A protein surface made of acidic side chains, scattered arginines and exposed backbone is already well served by water. A binder must repay the cost of displacing that water with well-placed charges, hydrogen bonds and close packing. Such is the site considered here, on a DUF952 domain-containing protein from Palleronia marisminoris.

Target sequence: MRIYKVFRAAEWAELERAGETAGSLDDQRDGFIHFSTKDQLGGTLAKHFQGEHGLILAAVETEGLHDRDLKWEAAANGKDYPHLYRPLSLDDVVWHHEIPREGVDTMGLGDE

Starting binder, 68 residues: QLSAAERVRRYRARIERLRPILRVLRRRLRALGKSGDDEAYAQHARLSRRVLRIRNRIRRLQARIAAQ

Backbone model:
């Protein structure tokens, strides 16, 4: 199964430089890295990244994340979101792309 | 130099050889990811990098096909 992380450009550049990241400041405050499924991306962008441009979408396969580290936990809306309880390594990332101005829905994301 | 059609055939043949390998390793990876012992955790990390390298190789070959 594929899950996604939205990065601000500076956050992505830091991951590339350091080879790993503890996530955004919000992720670090929460104690885990927030991910989204394909179907959750629209909500994530609207709620947390409204009006921002130059965002980077990174794809990760859940099979590469051990159940010790990856937890599916309910948010306030009652839906489970994927949370990573370790640093994300650049080696975990299947691909990354800038989110086009037309929006994430134009990226041809698959069913996984 | 090879024609575009010959390059595509070679790229497709390589992908076809990689897919069964990837399927076997992904099945093992998923099993290791659910095991709670420390040895399975370490094996999962090592196998995950190998699976990712094969996925990336297939993805790059697919991109080369699309660029023809």
């Amino acid at each position: 199964m594929r899950i996604y992380k939205v990065f601000r450009a500076a956050e992505w550049a830091e991951l590339e430089r350091a080879g790993e990241t503890a996530g955004s400041l919000d992720d670090q405050r929460d104690g885990f890295i927030h991910f989204s499924t394909k179907d959750q991306l629209g909500g994530t962008l609207a709620k947390h990244f409204q009006g921002e441009h130059g965002l980077i979408l990174a794809a990760v396969e859940t099979e590469g994340l051990h159940d010790r580290d990856l937890k599916w936990e309910a948010a306030a809306n009652g839906k489970d979101y994927p949370h990573l309880y370790r640093p994300l390594s650049l080696d975990d990332v299947v691909w990354h792309h800038e989110i086009p101005r037309e929006g994430v829905d134009t990226m041809g994301l698959g069913d996984e | 130099q090879l024609s575009a059609a010959e390059r595509v055939r070679r790229y497709r043949a390589r992908i076809e050889r990689l897919r069964p390998i990837l399927r076997v390793l992904r099945r093992r990876l998923r099993a290791l990811g659910k095991s709670g012992d420390d040895e399975a955790y370490a094996q999962h990390a090592r196998l995950s990098r190998r699976v990712l390298r094969i996925r990336n190789r297939i993805r790059r070959l697919q991109a080369r096909i699309a660029a023809q």

The binder presents two helices and their connecting loop to the target. All structures are computed, and each effect comes from comparing predicted interfaces rather than from measurement.

## Trial 1

The starting binder, our first working design, receives leucine 29 to valine, glycine 33 to proline and leucine 52 to asparagine. The predicted effect on affinity is severely detrimental. Originally, Leu29 and Leu52 rest on target Glu63 and Asp91, while Gly33 bonds backbone to backbone with target Asp67. The variant cannot be placed reliably. Proline may distort the helix, but its effect is not isolated.

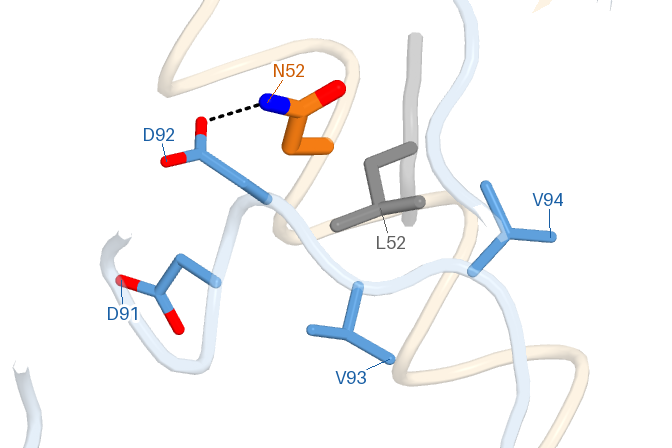
Leucine 52 to asparagine near target Asp91, Asp92, Val93 and Val94, with the old side chain gray, the new orange and the target blue. Each close-up shows one of several predicted models, with close polar atoms joined by dashes; the description keeps to bonds found in a majority of the models.

## Trial 2

With arginine 30 to glycine, aspartate 37 to valine and arginine 59 to serine, predicted affinity appears far below the working design's. Arg30 had paired with target Glu63 and Arg59 had lain against target Trp95, whereas Asp37 only grazed the target. No dependable complex emerges, plausibly because both long side chains are gone.

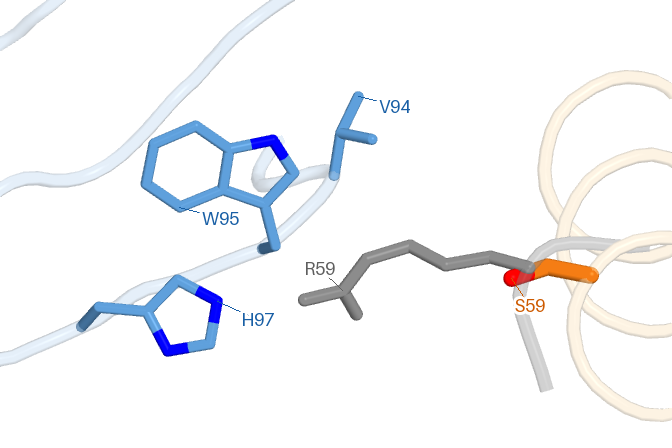
Arginine 59 to serine, with target Val94, Trp95 and His97.

## Trial 3

Here serine 35 to aspartate sharply lowers predicted binding. Ser35, in the loop, bonds to target His66 through its own backbone. Aspartate could in principle do likewise, so the contacts do not explain why the variant's placement becomes uncertain.

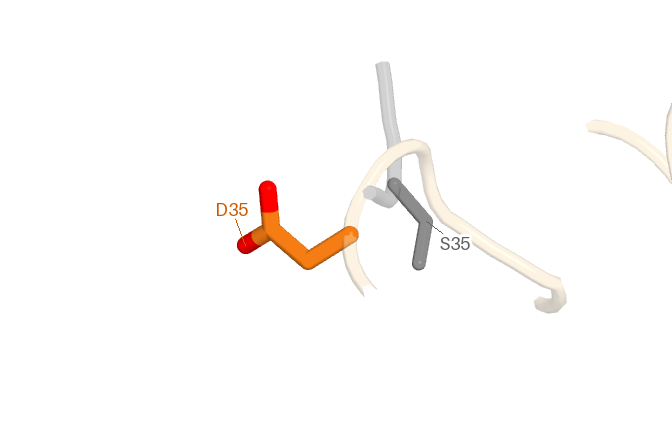
Serine 35 to aspartate, with no target residue near enough to draw.

## Trial 4

Combining arginine 26 to tyrosine, arginine 30 to asparagine and arginine 59 to methionine greatly weakens modelled binding. Arg26 and Arg30 had formed salt bridges with target Glu63, and Arg59 had covered target Trp95. Neutral replacements cannot balance a carboxylate, which may be why no clear binding mode remains.

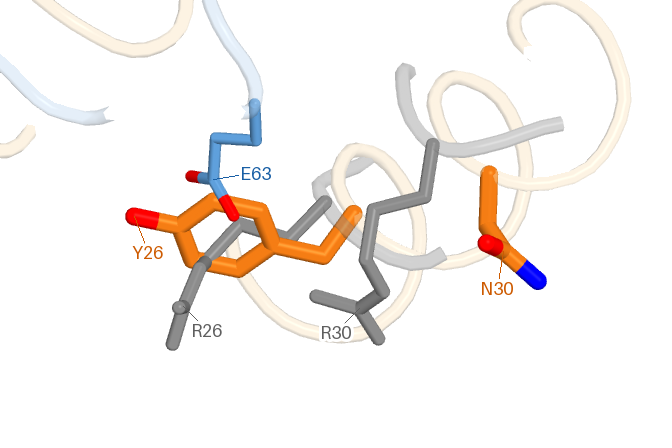
Arginine 26 to tyrosine and arginine 30 to asparagine, overlaid on the earlier pose beside target Glu63.

## Trial 5

Leucine 29 to phenylalanine, leucine 32 to lysine and aspartate 38 to leucine give a large predicted affinity loss. The original residues meet target Glu63, His66 and Arg68, respectively, and the variant has no trustworthy fit. Crowding by phenylalanine or removal of the Asp38 salt bridge could contribute.

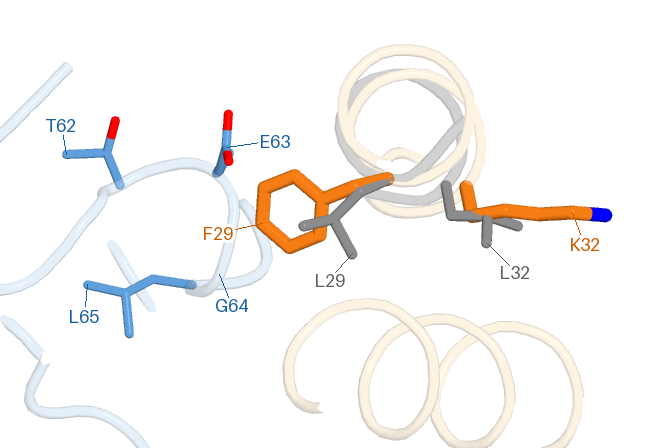
Leucine 29 to phenylalanine and leucine 32 to lysine, overlaid on the earlier pose beside target Thr62 through Leu65.

## Trial 6

Carrying arginine 10 to isoleucine and arginine 55 to tyrosine, the binder is expected to fall far short of the working design. Arg10 has no lasting partner, but Arg55 bridges target Glu61 and Glu63. Losing that charge is the likelier, though unproven, reason the variant cannot be positioned with confidence.

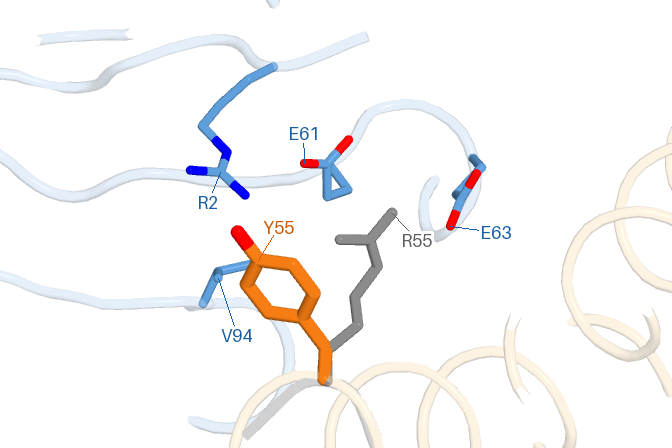
Arginine 55 to tyrosine, overlaid on the earlier pose beside target Arg2, Glu61, Glu63 and Val94.

## Trial 7

For arginine 26 to methionine, tyrosine 41 to asparagine and histidine 44 to glutamate, the computed effect on affinity is strongly detrimental. Tyr41 had lain along target His66, Arg68 and Asp69, and His44 along target Gly64 through His66. Removing both rings and the Arg26 salt bridge probably strips away too much support, and no convincing complex results.

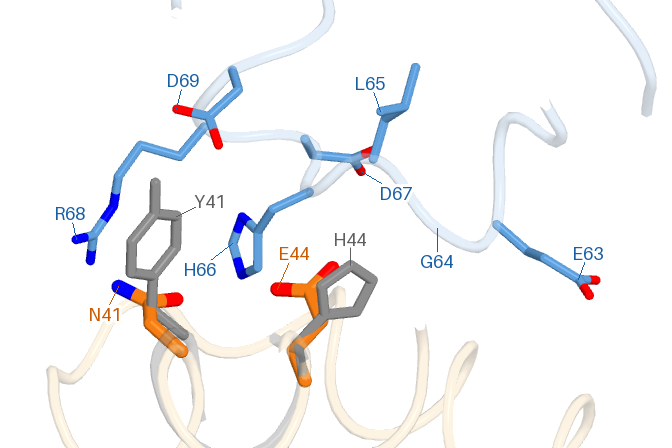
Tyrosine 41 to asparagine and histidine 44 to glutamate, overlaid on the earlier pose beside target Glu63 through Asp69.

## Trial 8

After glycine 33 to lysine and tyrosine 41 to threonine, modelled affinity seems much lower than the working design's. The variant's orientation is unresolved. Glycine may permit the close backbone approach to target Asp67, and threonine is probably too short to replace tyrosine's hydrogen bond to target Asp69.

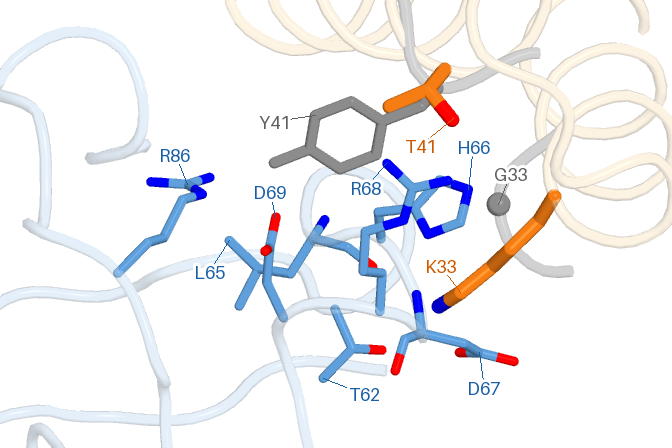
Tyrosine 41 to threonine and glycine 33 to lysine, overlaid on the earlier pose with target residues including Leu65 through Asp69.

## Trial 9

Here histidine 44 to glutamine and arginine 55 to lysine steeply lower predicted binding. His44 had bonded to the backbone of target Glu63, and Arg55 to target Glu61 and Glu63. Polarity and charge are broadly conserved, yet no secure placement survives, suggesting that shape matters at one or both positions.

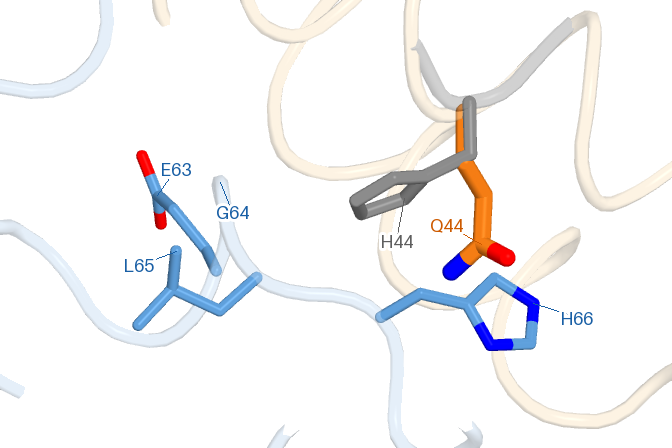
Histidine 44 to glutamine, overlaid on the earlier pose beside target Glu63 through His66.

## Trial 10

Leucine 52 to asparagine, taken alone, strengthens predicted binding. Leucine merely leaned on target Asp91. Asparagine keeps that contact and hydrogen-bonds to the Asp91 backbone and to target Asp92, so an amide apparently suits this polar patch better than a hydrocarbon. Elsewhere, binder Lys34 gains contacts with target Thr62 and Glu63.

This variant becomes the working design. The loss in trial 1 therefore probably arose from the accompanying edits.

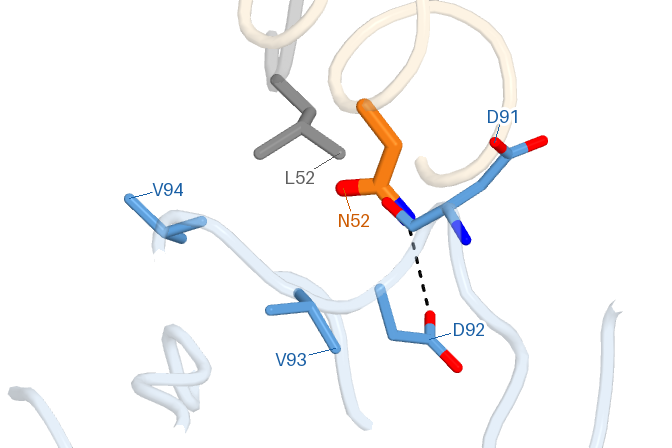
Leucine 52 to asparagine, with target Asp91 through Val94.

## Trial 11

Arginine 26 to tyrosine with arginine 53 to tyrosine brings a large predicted affinity loss. Tyr26 still touches target Glu63 but cannot form the salt bridge, and position 53 has no steady partner before or after. Binder Lys34 also loses its contacts as its neighbors gain backbone bonds. Packing seems a poor substitute for charge at position 26.

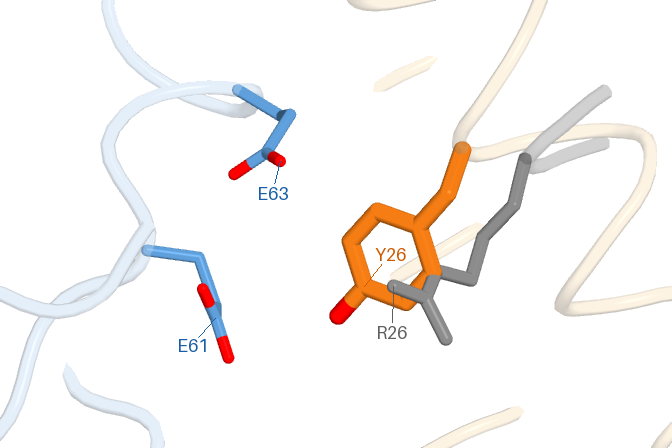
Arginine 26 to tyrosine, with target Glu61 and Glu63.

## Trial 12

Carrying alanine 45 to arginine and serine 48 to alanine, the binder is expected to outbind the working design. Arg45 reaches target Arg86, which alanine did not, and packs against it despite their like charges. Ala48 stays against target Gly64 without serine's hydrogen bond, and binder His44 loses its bond to target Glu63.

Arginines can stack, so added packing may outweigh these costs, although neither edit is tested alone. Both are carried forward.

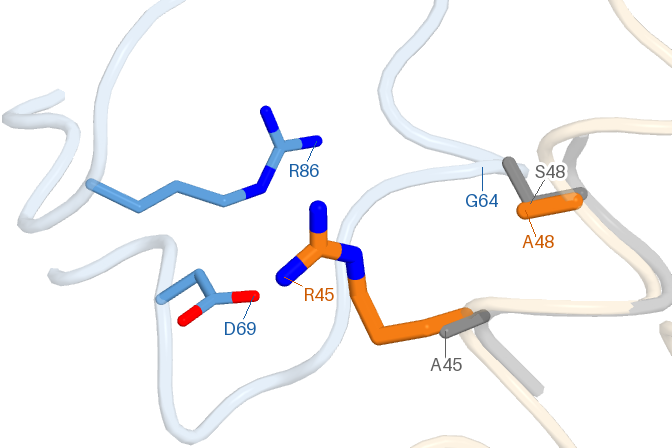
Serine 48 to alanine and alanine 45 to arginine, with target Gly64, Asp69 and Arg86.

## Trial 13

For arginine 30 to glutamine and asparagine 56 to glutamate, the predicted effect on affinity is heavily detrimental. Position 30 loses its salbridge partner, target Glu63, and position 56 its bonds to the backbone of target Asp91 and Val93. Binder Asn52 and Arg55 also shed contacts, perhaps because the acidic patch repels the new glutamate.

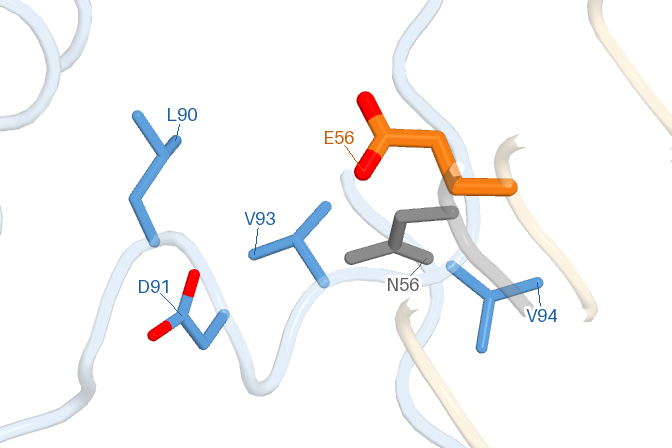
Asparagine 56 to glutamate, with target Leu90, Asp91, Val93 and Val94.

## Trial 14

With serine 35 to aspartate, arginine 55 to valine and alanine 63 to leucine, computed affinity appears higher than the working design's. The binder shifts: Asp35 bonds through its backbone to target His66, which Ser35 had come only to brush, Lys34 lets go, and Arg26 pairs with target Glu61. Binder Leu63 finds no steady partner.

By this stage Arg55 was simply resting on target Val94, a nonpolar role that valine retains and may suit better. All three edits are kept, with no separate credit. Asp35 was harmful in trial 3, so its effect may depend on context.

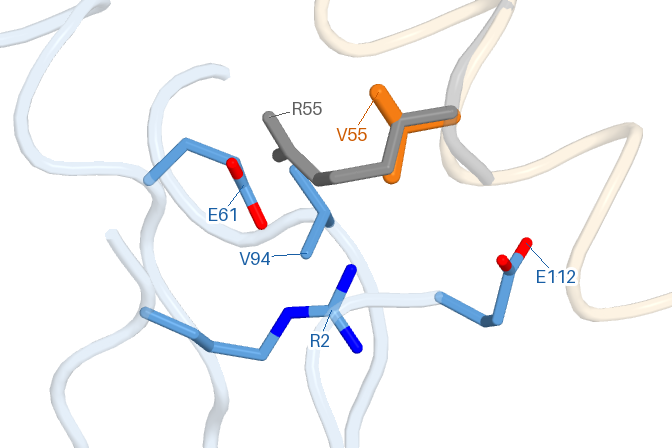
Arginine 55 to valine, with the old binder overlaid on the new pose beside target Arg2, Glu61, Val94 and Glu112.

## Trial 15

Here arginine 19 to glutamate, arginine 26 to leucine and arginine 45 to leucine drastically lower predicted binding. Arg19 had no regular contact, but Arg26 paired with target Glu61 and Arg45 lay against target Arg86. The variant lacks a credible placement, consistent with a need for positive charge opposite the target's glutamates.

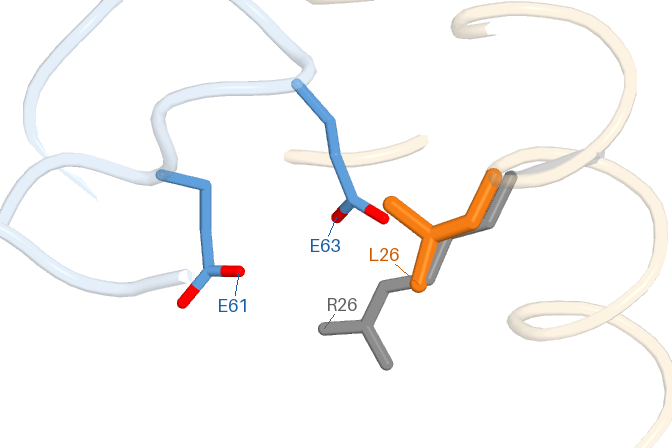
Arginine 26 to leucine, overlaid on the earlier pose beside target Glu61 and Glu63.

## Trial 16

Together, leucine 29 to methionine, aspartate 38 to glutamine and alanine 48 to proline greatly weaken modelled binding. The original residues meet target Glu63, Arg68 and Gly64, and no reliable arrangement replaces theirs. Proline may kink the second helix, while glutamine forfeits a salt bridge.

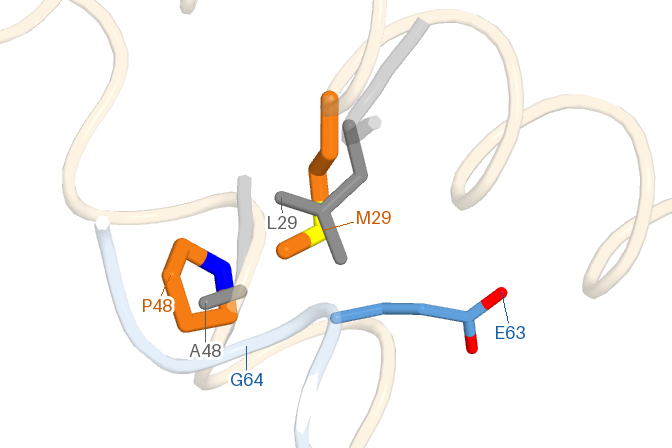
Leucine 29 to methionine and alanine 48 to proline, overlaid on the earlier pose beside target Glu63 and Gly64.

## Trial 17

Asparagine 56 to glycine gives approximate parity in predicted affinity. A hydrogen bond to the backbone of target Val94 dwindles to a glancing contact, so that bond seems dispensable. This hints that trial 13 suffered more from adding glutamate or removing Arg30 than from losing asparagine. The working design retains Asn56.

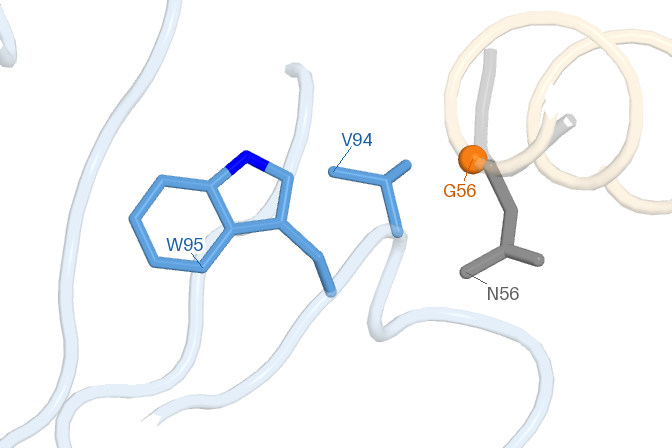
Asparagine 56 to glycine, with target Val94 and Trp95.

## The design and its site

The best design comes from trial 14 and differs from the start by Asp35, Arg45, Ala48, Asn52, Val55 and Leu63. Its interface is modelled with confidence, and its predicted binding is far better than the starting binder's.

Final sequence: QLSAAERVRRYRARIERLRPILRVLRRRLRALGKDGDDEAYAQHRRLARRVNRIVNRIRRLQLRIAAQ

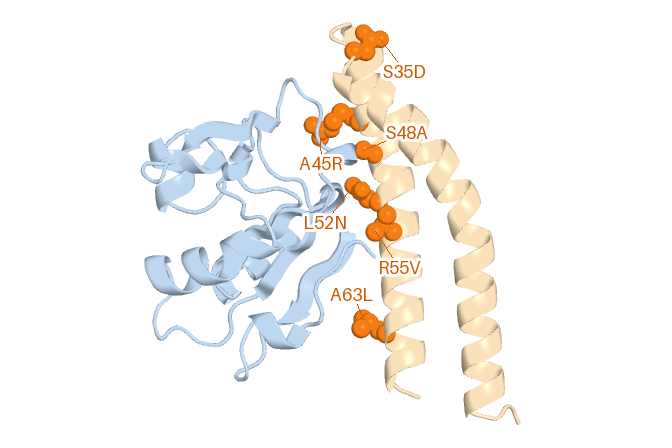
The final complex, with the target pale blue, the binder pale orange and side chains changed from the start as orange spheres.

The predictions favor a binder with arginines at 26 and 30 facing target Glu61 and Glu63, and Leu29 packed alongside. Around the loop, they favor Gly33 and a backbone free to bond with target His66 through Arg68, followed by an acidic residue at 38 and the polar rings of Tyr41 and His44. Most of these preferences are inferred from grouped edits.

The clearest single preference is an amide at binder position 52, which in the final design bonds to the backbone of target Asp91. In their respective combinations, a long side chain at 45, a small one at 48 and a compact nonpolar one at 55 are also favored, while Arg59 continues to cover target Trp95. Position 56 tolerates losing its side chain.

The predictions argue against prolines in the contacting helices, neutral replacements at 26 or 30, removal of the rings at 41 and 44, and possibly an acid at 56. Positions 35 and 55 are best judged together with the rest of the interface, since their contacts change as the design does.